Target, an antirestriction protein from Bacillota (possibly a single domain of it): MMNIYLTNLGKYNEGQLIGEWVELPVSNEELQKVFERIGINEEYEEYFITDYECDFYEVGEYENIDTLNDIAERIEELDEEESKIVKALMSECGYALNEAIDKVNSGDYRIYSDCDSMTDIAYQVVEECGYLNNVPDTVARYFDYEAFGRDLGIEGTFIFLDDGSCLEVIR

Starting nanobody, numbered sequentially along the chain: QVQLQESGGGLVQAGGSLRLSCKASGITVSSYLMTWYRQAPGKERELVALIQRSGAAPTVDSVKGRFTISRDNVQNTVYLEMNNLKPEDTAVYYCNAIDLSLGIEYWGQGTQVTVSS

Structure prediction before any mutation:
């Protein structure tokens, strides 16, 4: 969800804070009604943004509303799990918001449940890929999952989340 | 209970400088729209400066280039640096915290700034 506080710039420069919260995305029709209510007219033509609410995006003072509408629509389409992944990609991997959303939408990631370490990842990968399926038990019991997990972590990108899961970022 | 405590006001000669402080308790200054207002005798209270939660700090025309608002989140304090003071800056200066979403405002008691010729 994205909300912005649209403010009459001319009134602000005169020492008055006159503005209104707007939930994004907003239609052109509703935006015009907001402009009328905050006194945008031929005498006071300019506006800016003095506050905002958004978990994913820092809103600039003079950002384009149409651009913000597009961002707000993309954020609104995210479910709770996707939102956690987007936030993790941004905070831990440095993705811009649109890049993180693109990554989520393309499915270029993987979630490992109940993982606290790369050793836990190693157990799941070995089982899933069947690396030990054709190895006699007398040999397989000596497999070094910790070393394998360490190698996976060197070659890949794994992010451990607060909910006890691990996110793998896939190219 | 929310309290905003202003300090740093006083008498200063024209061209001088002052630094006002607003110490907050009961709220976190980084979570509010923090502002300074002033009110001269017989005049309406007017906004002087605002610092957005993002840190952007636009000032109004009458003090642009002379006043700077800033915030110290560790000390939970907001400042108004006033330079090149003029007699028309004489007023009671108020710290104000605004939650625009809830329509909640908190006001300090004010600190007097007097600028002599």
């Amino acid at each position: 969800m994205m909300n912005i506080y649209l403010t009459n710039l001319g009134k602000y420069n005169e020492g008055q804070l006159i503005g209104e919260w707007v939930e994004l995305p907003v239609s052109n029709e509703e935006l015009q009604k907001v402009f009328e209510r905050i006194g945008i007219n031929e005498e006071y033509e300019e506006y800016f943004i003095t506050d905002y609410e958004c978990d994913f995006y820092e809103v600039g003072e003079y950002e384009n509303i149409d651009t913000l509408n597009d961002i707000a629509e993309r954020i609104e389409e995210l479910d709770e799990e996707e939102s956690k992944i987007v936030k993790a990609l941004m905070s831990e991997c440095g993705y811009a918001l649109n890049e993180a959303i693109d990554k989520v939408n393309s499915g270029d990631y993987r979630i490992y449940s109940d993982c606290d370490s790369m050793t836990d990842i190693a157990y799941q990968v070995v089982e899933e890929c069947g690396y030990l399926n054709n190895v006699p038990d007398t040999v397989a019991r000596y497999f070094d999952y910790e070393a394998f997990g360490r190698d996976l972590g060197i070659e890949g990108t794994f992010i451990f989340l607060d909910d006890g899961s691990c996110l793998e970022v896939i190219r | 209970q929310v309290q905003l405590q202003e300090s740093g006001g006083g008498l200063v000669q024209a061209g001088g400088s002052l630094r006002l402080s607003c110490k907050a308790s009961g709220i976190t200054v980084s979570s509010y729209l923090m502002t300074w207002y002033r009110q001269a005798p017989g005049k309406e209270r007017e906004l002087v400066a605002l610092i957005q939660r993002s840190g952007a700090a636009p000032t109004v025309d009458s003090v642009k280039g002379r006043f700077t608002i800033s915030r110290d989140n560790v000390q939970n304090t907001v400042y108004l640096e006033m330079n090149n003071l003029k007699p028309e800056d004489t007023a009671v200066y108020y710290c104000n915290a605004i939650d625009l979403s809830l329509g909640i405002e908190y006001w300090g008691q004010g600190t007097q700034v007097t600028v002599s010729s």

All structures and binding outcomes here come from computation, not from measurement.

## Design 1

Q: The binder's Leu33 grazes target Leu17 and Thr50, and its Ser54 grazes target Tyr52. Its Pro58 rests against target Tyr12 and Phe48, with a backbone hydrogen bond to Tyr12. What does L33S+S54I+P58D do to binding?

A: It greatly impairs predicted binding, and no reliable pose emerges. Asp58 may be repelled by nearby target Glu61. The starting nanobody remains the parent sequence, the best so far and the basis for further mutations.

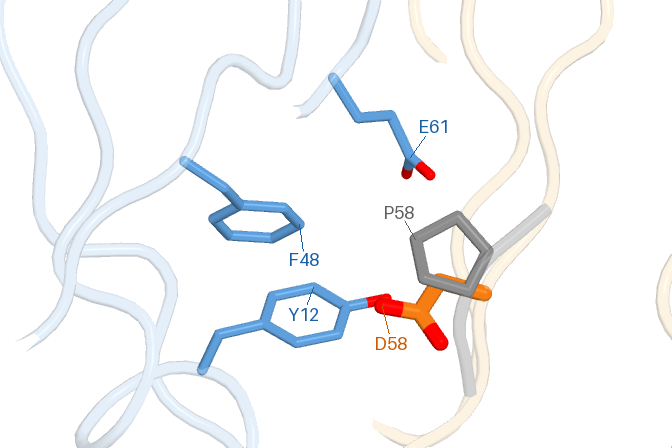
P58D laid onto the parent's pose beside target Tyr12, Phe48 and Glu61, with the old side chain gray, the new one orange and target residues blue. Each close-up shows one of several predicted models, with close polar atoms joined by dashes; the description keeps to bonds found in a majority of the models.

## Design 2

Q: Binder Ser101, in CDR3, hydrogen-bonds to target Glu53. How does L33V+P58L+S101A, which also replaces Leu33 and Pro58, compare with the parent sequence?

A: It is predicted to underperform badly, with no dependable placement. Alanine lacks the hydroxyl that reaches the target's acid, and leucine may fit poorly beside target Tyr12.

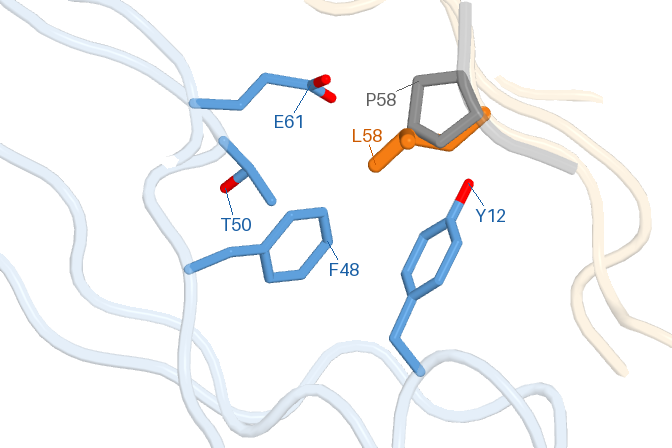
P58L on the parent's pose, near target Tyr12, Phe48 and Glu61.

## Design 3

Q: Binder Leu33 (CDR1) and Ser54 (CDR2) only brush the target. Which binds more tightly, L33K+S54Y or the parent sequence?

A: The parent sequence, by a wide predicted margin. The variant finds no clear pose, and such light contacts do not explain why. Perhaps there is little room for longer side chains.

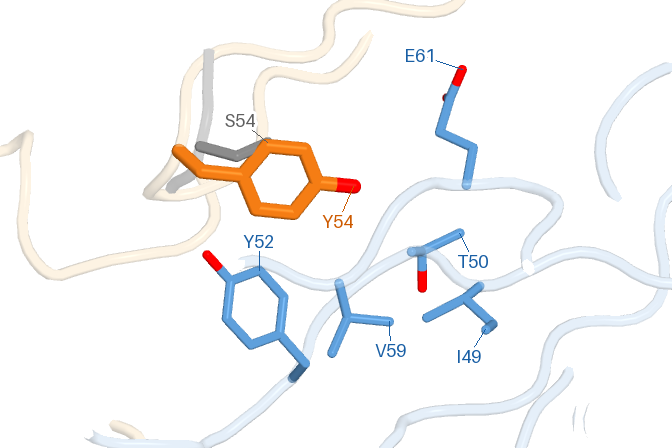
S54Y on the parent's pose, near target Thr50, Tyr52 and Glu61.

## Design 4

Q: Binder Leu50, in CDR2, lies against target Tyr12, while Ser54 skims target Tyr52. Would you expect L50V+S54K to loosen the binder's hold?

A: Yes, the predicted hold loosens sharply, leaving the pose uncertain. The shorter valine may not reach the tyrosine ring, though Lys54 could equally be responsible.

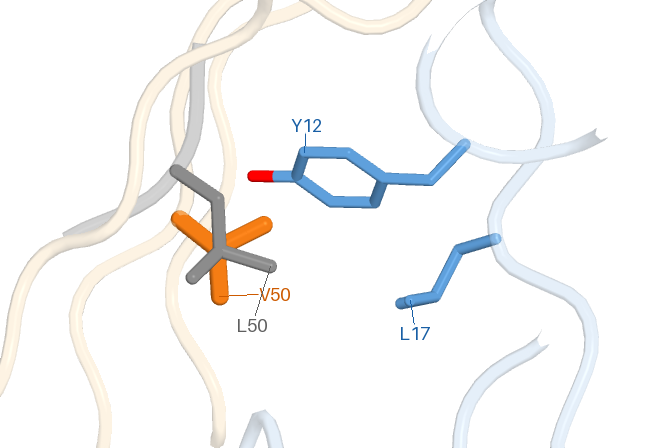
L50V with target Tyr12 and Leu17.

## Design 5

Q: Binder Gln52 hydrogen-bonds to target Glu61 and the Ile49 backbone, and leans on Thr50. Binder Arg53 forms a salt bridge with target Asp51 and hydrogen-bonds to the Tyr52 backbone, while binder Ile98 grazes target Leu17. How would you describe the impact of Q52R+R53L+I98K?

A: Strongly negative in the prediction, with no credible pose. Leucine cannot form the salt bridge, and the positive charges added elsewhere apparently do not compensate.

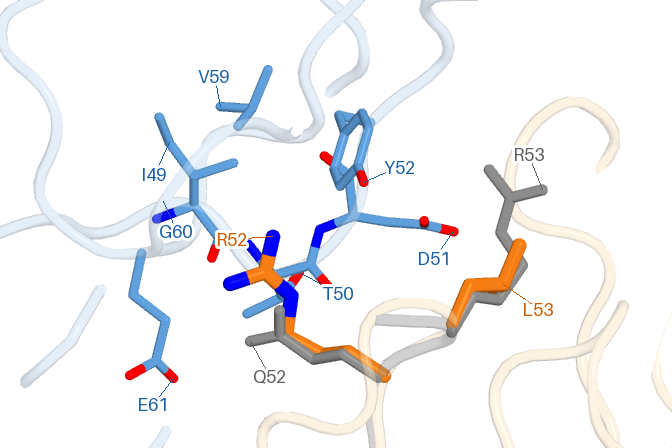
Q52R+R53L on the parent's pose, near target Thr50, Asp51, Tyr52 and Glu61.

## Design 6

Q: Binder Leu100, in CDR3, nestles against target Tyr5 and Trp21, its backbone hydrogen-bonding to Trp21. Gln52 and Pro58 contact target Glu61 and Tyr12, respectively. True or false: Q52M+P58H+L100F would boost affinity.

A: False; predicted affinity falls steeply and the binder has no settled position. Methionine gives up glutamine's hydrogen bonds, and the new rings may crowd the target's aromatic residues.

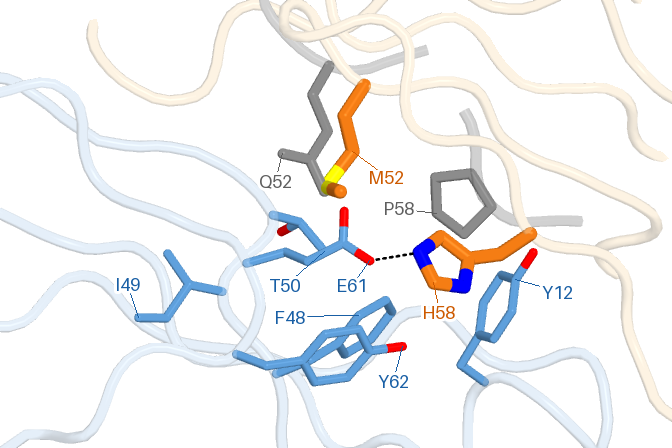
P58H+Q52M with target Tyr12, Phe48, Thr50 and Glu61.

## Design 7

Q: Binder Ala56, in CDR2, lightly touches target Glu61, Leu33 grazes target Leu17, and Leu100 sits against target Tyr5 and Trp21. What does L33F+A56V+L100P do to binding?

A: It severely impairs predicted binding, and no trustworthy pose results. Proline has no backbone NH and restricts the loop's shape, which could disturb the contact with target Trp21.

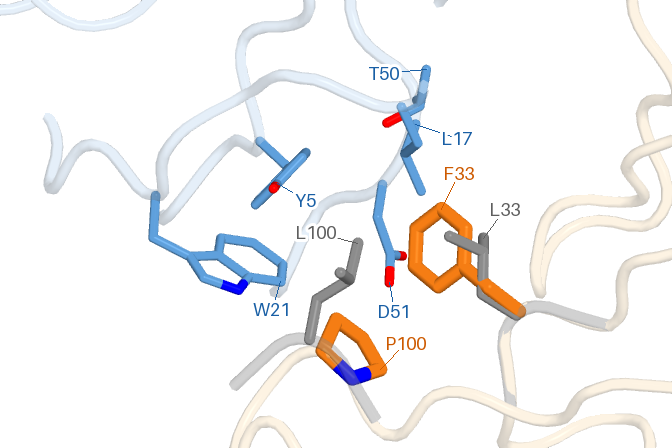
L100P+L33F on the parent's pose, near target Tyr5, Leu17 and Trp21.

## Design 8

Q: Binder Leu50 meets target Tyr12, and Leu100 meets target Tyr5 and Trp21. How does L50I+L100F compare with the parent sequence?

A: It is expected to do far worse, and its placement is unresolved. Both positions stay hydrophobic, which suggests that shape matters: isoleucine branches closer to the backbone, and phenylalanine is larger and flatter.

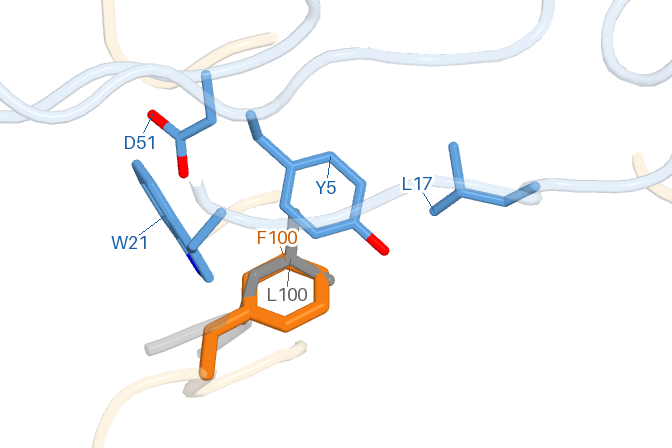
L100F on the parent's pose, near target Tyr5, Leu17 and Trp21.

## Design 9

Q: Binder Arg53 pairs with target Asp51, and Ala56 brushes target Glu61. Which binds more tightly, R53K+A56H or the parent sequence?

A: The parent sequence is predicted to bind much more tightly; the variant lacks a convincing pose. Lysine keeps the charge but loses arginine's broad hydrogen-bonding group. Alternatively, histidine may be too large for position 56.

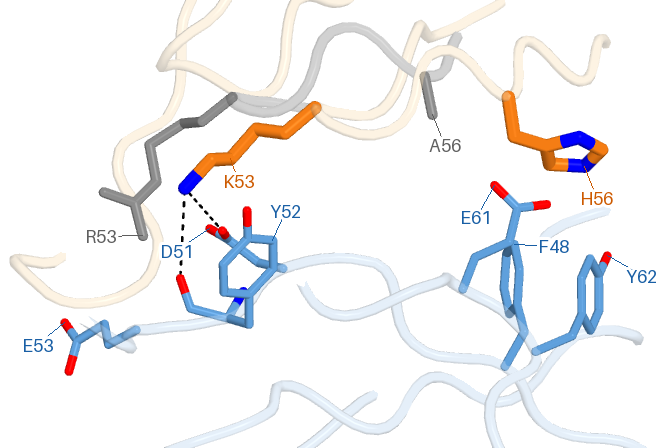
R53K+A56H with target Asp51, Tyr52, Glu53 and Glu61.

## Design 10

Q: Binder Leu100 lies against target Tyr5 and Trp21, and its neighbor Ser101 hydrogen-bonds to target Glu53. Would you expect L100P+S101W to loosen the hold?

A: Yes, the modelled hold loosens, and no firm pose appears. A rigid proline followed by a bulky tryptophan may reshape this part of CDR3.

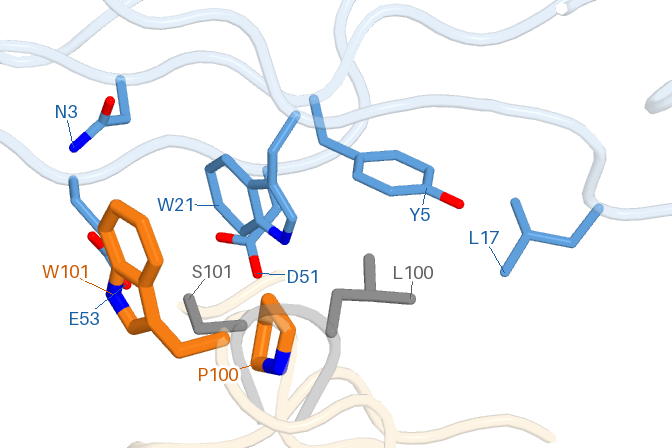
L100P+S101W on the parent's pose, near target Tyr5, Trp21 and Glu53.

## Design 11

Q: Binder Arg53 engages target Asp51 and the Tyr52 backbone, while Ala56 just reaches target Glu61. How would you describe the impact of R53Y+A56Y?

A: Very negative, by prediction, with no reliable docking. Tyrosine can donate a hydrogen bond but offers the target's acids no positive charge, and the added rings may overfill the space.

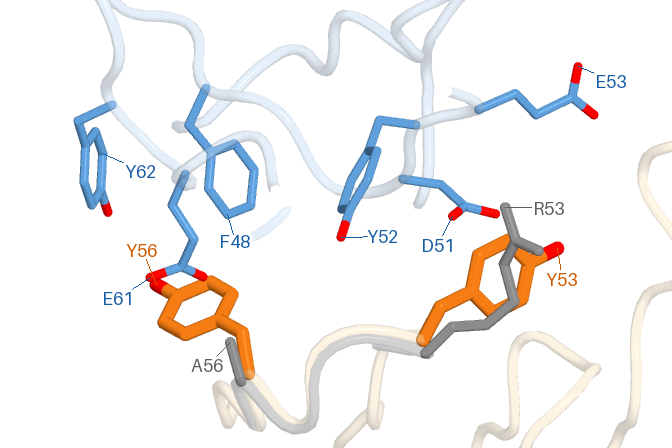
R53Y+A56Y on the parent's pose, near target Asp51, Glu53 and Glu61.

## Design 12

Q: Binder Gln52 contacts target Ile49, Thr50 and Glu61, Ala56 skims target Glu61, and Pro58 rests on target Tyr12 and Phe48. True or false: Q52N+A56S+P58N would boost affinity.

A: True, predicted affinity goes up, and this becomes the parent sequence. Asn52 hydrogen-bonds to the target's Thr50 backbone and lies against Thr50 and Asp51. Asn58 keeps the packing and backbone bond with target Tyr12 and adds side-chain hydrogen bonds to Tyr12 and Glu61. Ser56 makes no lasting contact.

Elsewhere, binder Arg53 gains a salt bridge with target Glu53, and Ser54 settles against target Tyr52. Binder Ser101 trades target Glu53 for Trp21, and Asp61 rearranges its bonding to target Asn13. Short, neutral amides plausibly suit this polar surface, but neither asparagine can be credited alone.

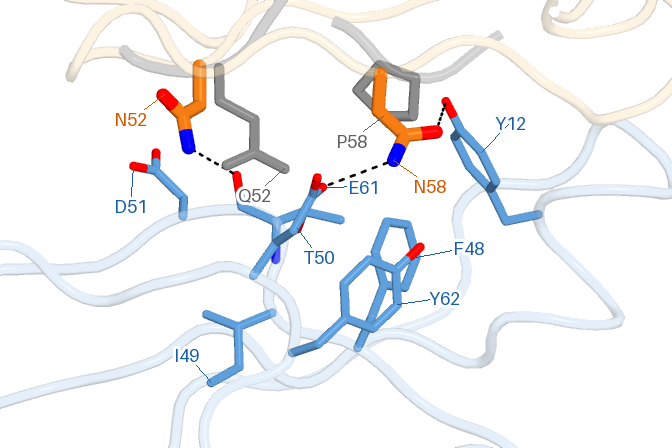
P58N+Q52N with target Tyr12, Thr50, Asp51 and Glu61.

## Design 13

Q: Binder Leu33 grazes target Leu17 and Thr50, Ser54 lies against target Tyr52, and Leu100 against target Tyr5 and Trp21. What does L33V+S54L+L100V do to binding?

A: It heavily impairs predicted binding, leaving no well-defined pose. Valine may be too short for the target's aromatic patch, or leucine too large for serine's place.

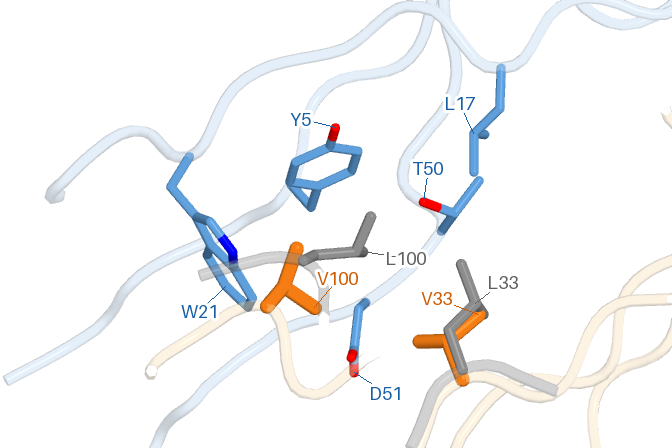
L100V+L33V with target Tyr5, Leu17, Trp21 and Thr50.

## Design 14

Q: Binder Ser56 has no persistent contact, and Ser101 hydrogen-bonds to target Trp21. How does S56A+S101N compare with the parent sequence?

A: It is predicted to outperform the parent sequence and takes its place. Asn101 hydrogen-bonds to target Trp21 and Glu53 and also rests against Trp21. Its amide can both donate and accept hydrogen bonds, which may let it span these partners. The restored Ala56 makes no regular contact, so Asn101 is the likelier contributor, although it is not tested alone.

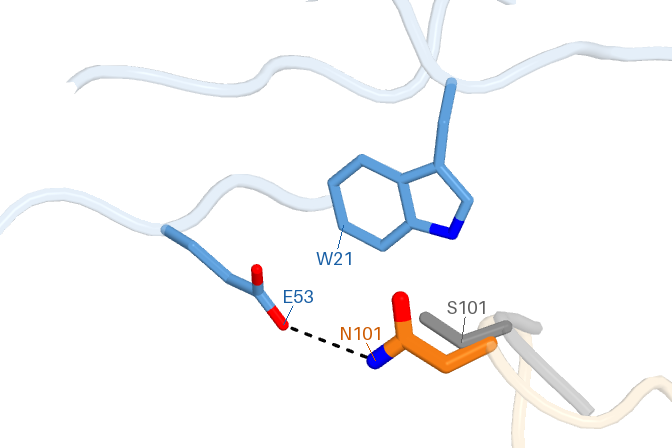
S101N with target Trp21 and Glu53.

## Design 15

Q: Binder Leu50 lies against target Tyr12 and Thr50, Asn52 hydrogen-bonds to the target's Thr50 backbone and touches Asp51, and Ile98 skims target Leu17. Which binds more tightly, L50Q+N52Q+I98Y or the parent sequence?

A: The parent sequence, by a large computed margin; the variant cannot be placed reliably. Polar Gln50 may suit the tyrosine ring poorly. Gln52 is compatible with the starting pose, so it is a less obvious cause.

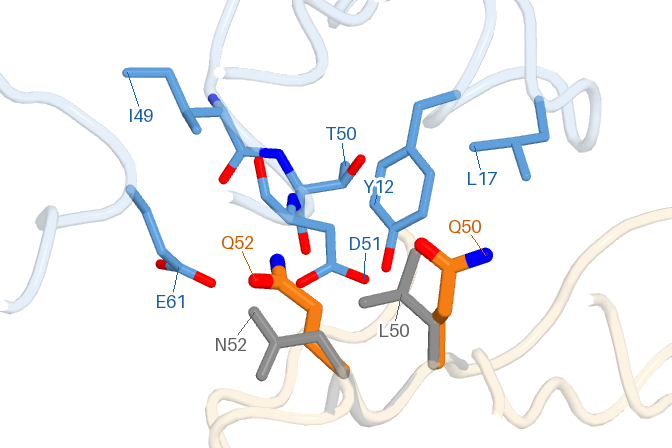
N52Q+L50Q on the parent's pose, near target Tyr12, Thr50 and Asp51.

## Design 16

Q: Binder Ser31, in CDR1, has no regular target contact. Asn52 engages target Thr50 and Asp51, and Asn101 engages target Trp21 and Glu53. Would you expect S31D+N52Q+N101S to loosen the hold?

A: Yes, the predicted hold is far looser, and the binder moves to a different site. Gln52 now lies against target Phe143 and Asp144, hydrogen-bonding to the latter's backbone, while Ser101 touches target Tyr131. Asp31 makes no steady contact. Removing these asparagines while adding negative charge near an acidic target may undermine the original pose.

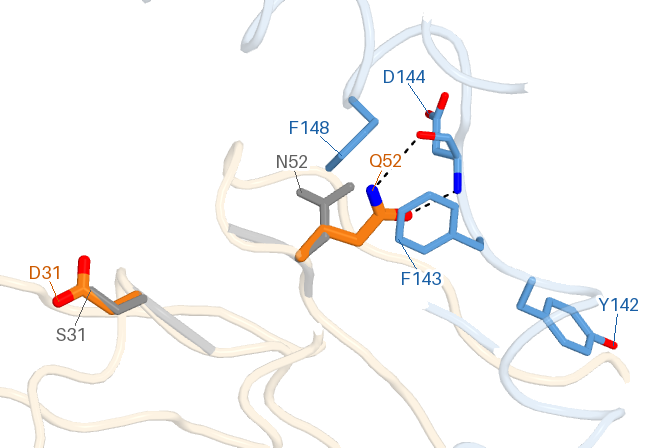
N52Q+S31D near target Tyr142, Phe143 and Asp144, with the parent superimposed on the variant's pose.

## Design 17

Q: Binder Arg53 forms salt bridges with target Asp51 and Glu53, and Leu100 rests on target Tyr5 and Trp21. How would you describe the impact of R53G+L100R?

A: Strongly negative in the model, with no dependable pose. Glycine removes the salt bridges, and an arginine at the aromatic patch seems unable to replace them.

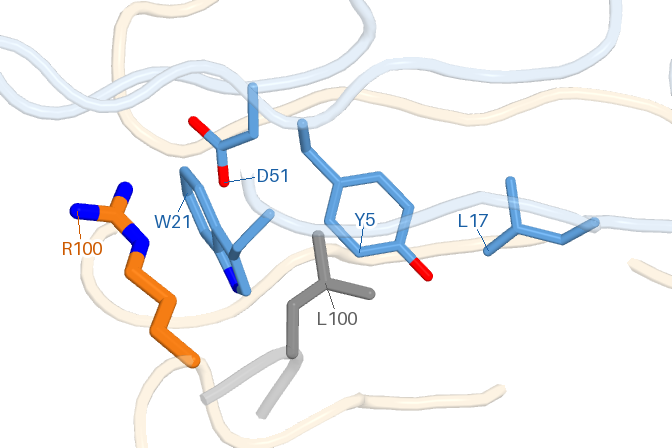
L100R on the parent's pose, near target Tyr5, Trp21 and Asp51.

## Design 18

Q: Binder Arg53 pairs with target Asp51 and Glu53, Asn58 hydrogen-bonds to target Tyr12 and Glu61, and Leu100 covers target Tyr5 and Trp21. True or false: R53A+N58S+L100S would boost affinity.

A: False; predicted affinity drops sharply and the pose is unclear. These smaller side chains probably sacrifice charge pairing, hydrogen-bond reach and hydrophobic packing together.

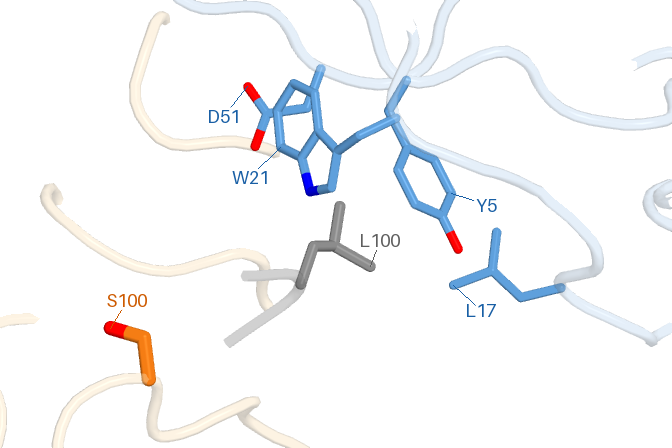
L100S on the parent's pose, near target Tyr5, Leu17 and Trp21.

## What the predictions favor

Design 14 is the best overall, carrying Q52N+P58N+S101N relative to the start. It is predicted to bind far better than the starting nanobody, with moderate confidence in its interface.

Final sequence: QVQLQESGGGLVQAGGSLRLSCKASGITVSSYLMTWYRQAPGKERELVALINRSGAANTVDSVKGRFTISRDNVQNTVYLEMNNLKPEDTAVYYCNAIDLNLGIEYWGQGTQVTVSS

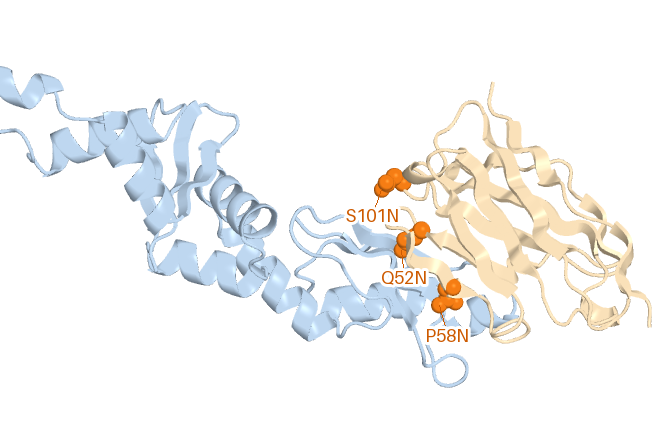
The whole final complex, with the target pale blue, the binder pale orange and side chains that differ from the start as orange spheres.

The predictions favor leucines against the target's aromatic residues: binder Leu47 and Leu50 at Tyr12, and Leu100 at Tyr5 and Trp21. The framework also contributes, with the Leu47 backbone bonding to target Gly15, Val60 touching target Tyr12 and Asn13, and Asp61 hydrogen-bonding to Asn13. Leu47, Val60 and Asp61 are never varied here.

The target's polar surface favors arginine at binder position 53, pairing with Asp51 and Glu53, supported by short amides: Asn52 at the target's Thr50 backbone, Asn58 at its Tyr12 and Glu61, and Asn101 at its Trp21 and Glu53. Small residues appear to suit binder positions 54 and 56.

Every design that replaces binder Leu33, Leu50, Arg53, Ser54, Ile98 or Leu100 fares worse, although these mutations always come with others and individual blame is uncertain. The predictions argue for avoiding bulky additions to CDR2, new acidic residues, proline at position 100 and even conservative substitutes for Arg53 and the interface leucines.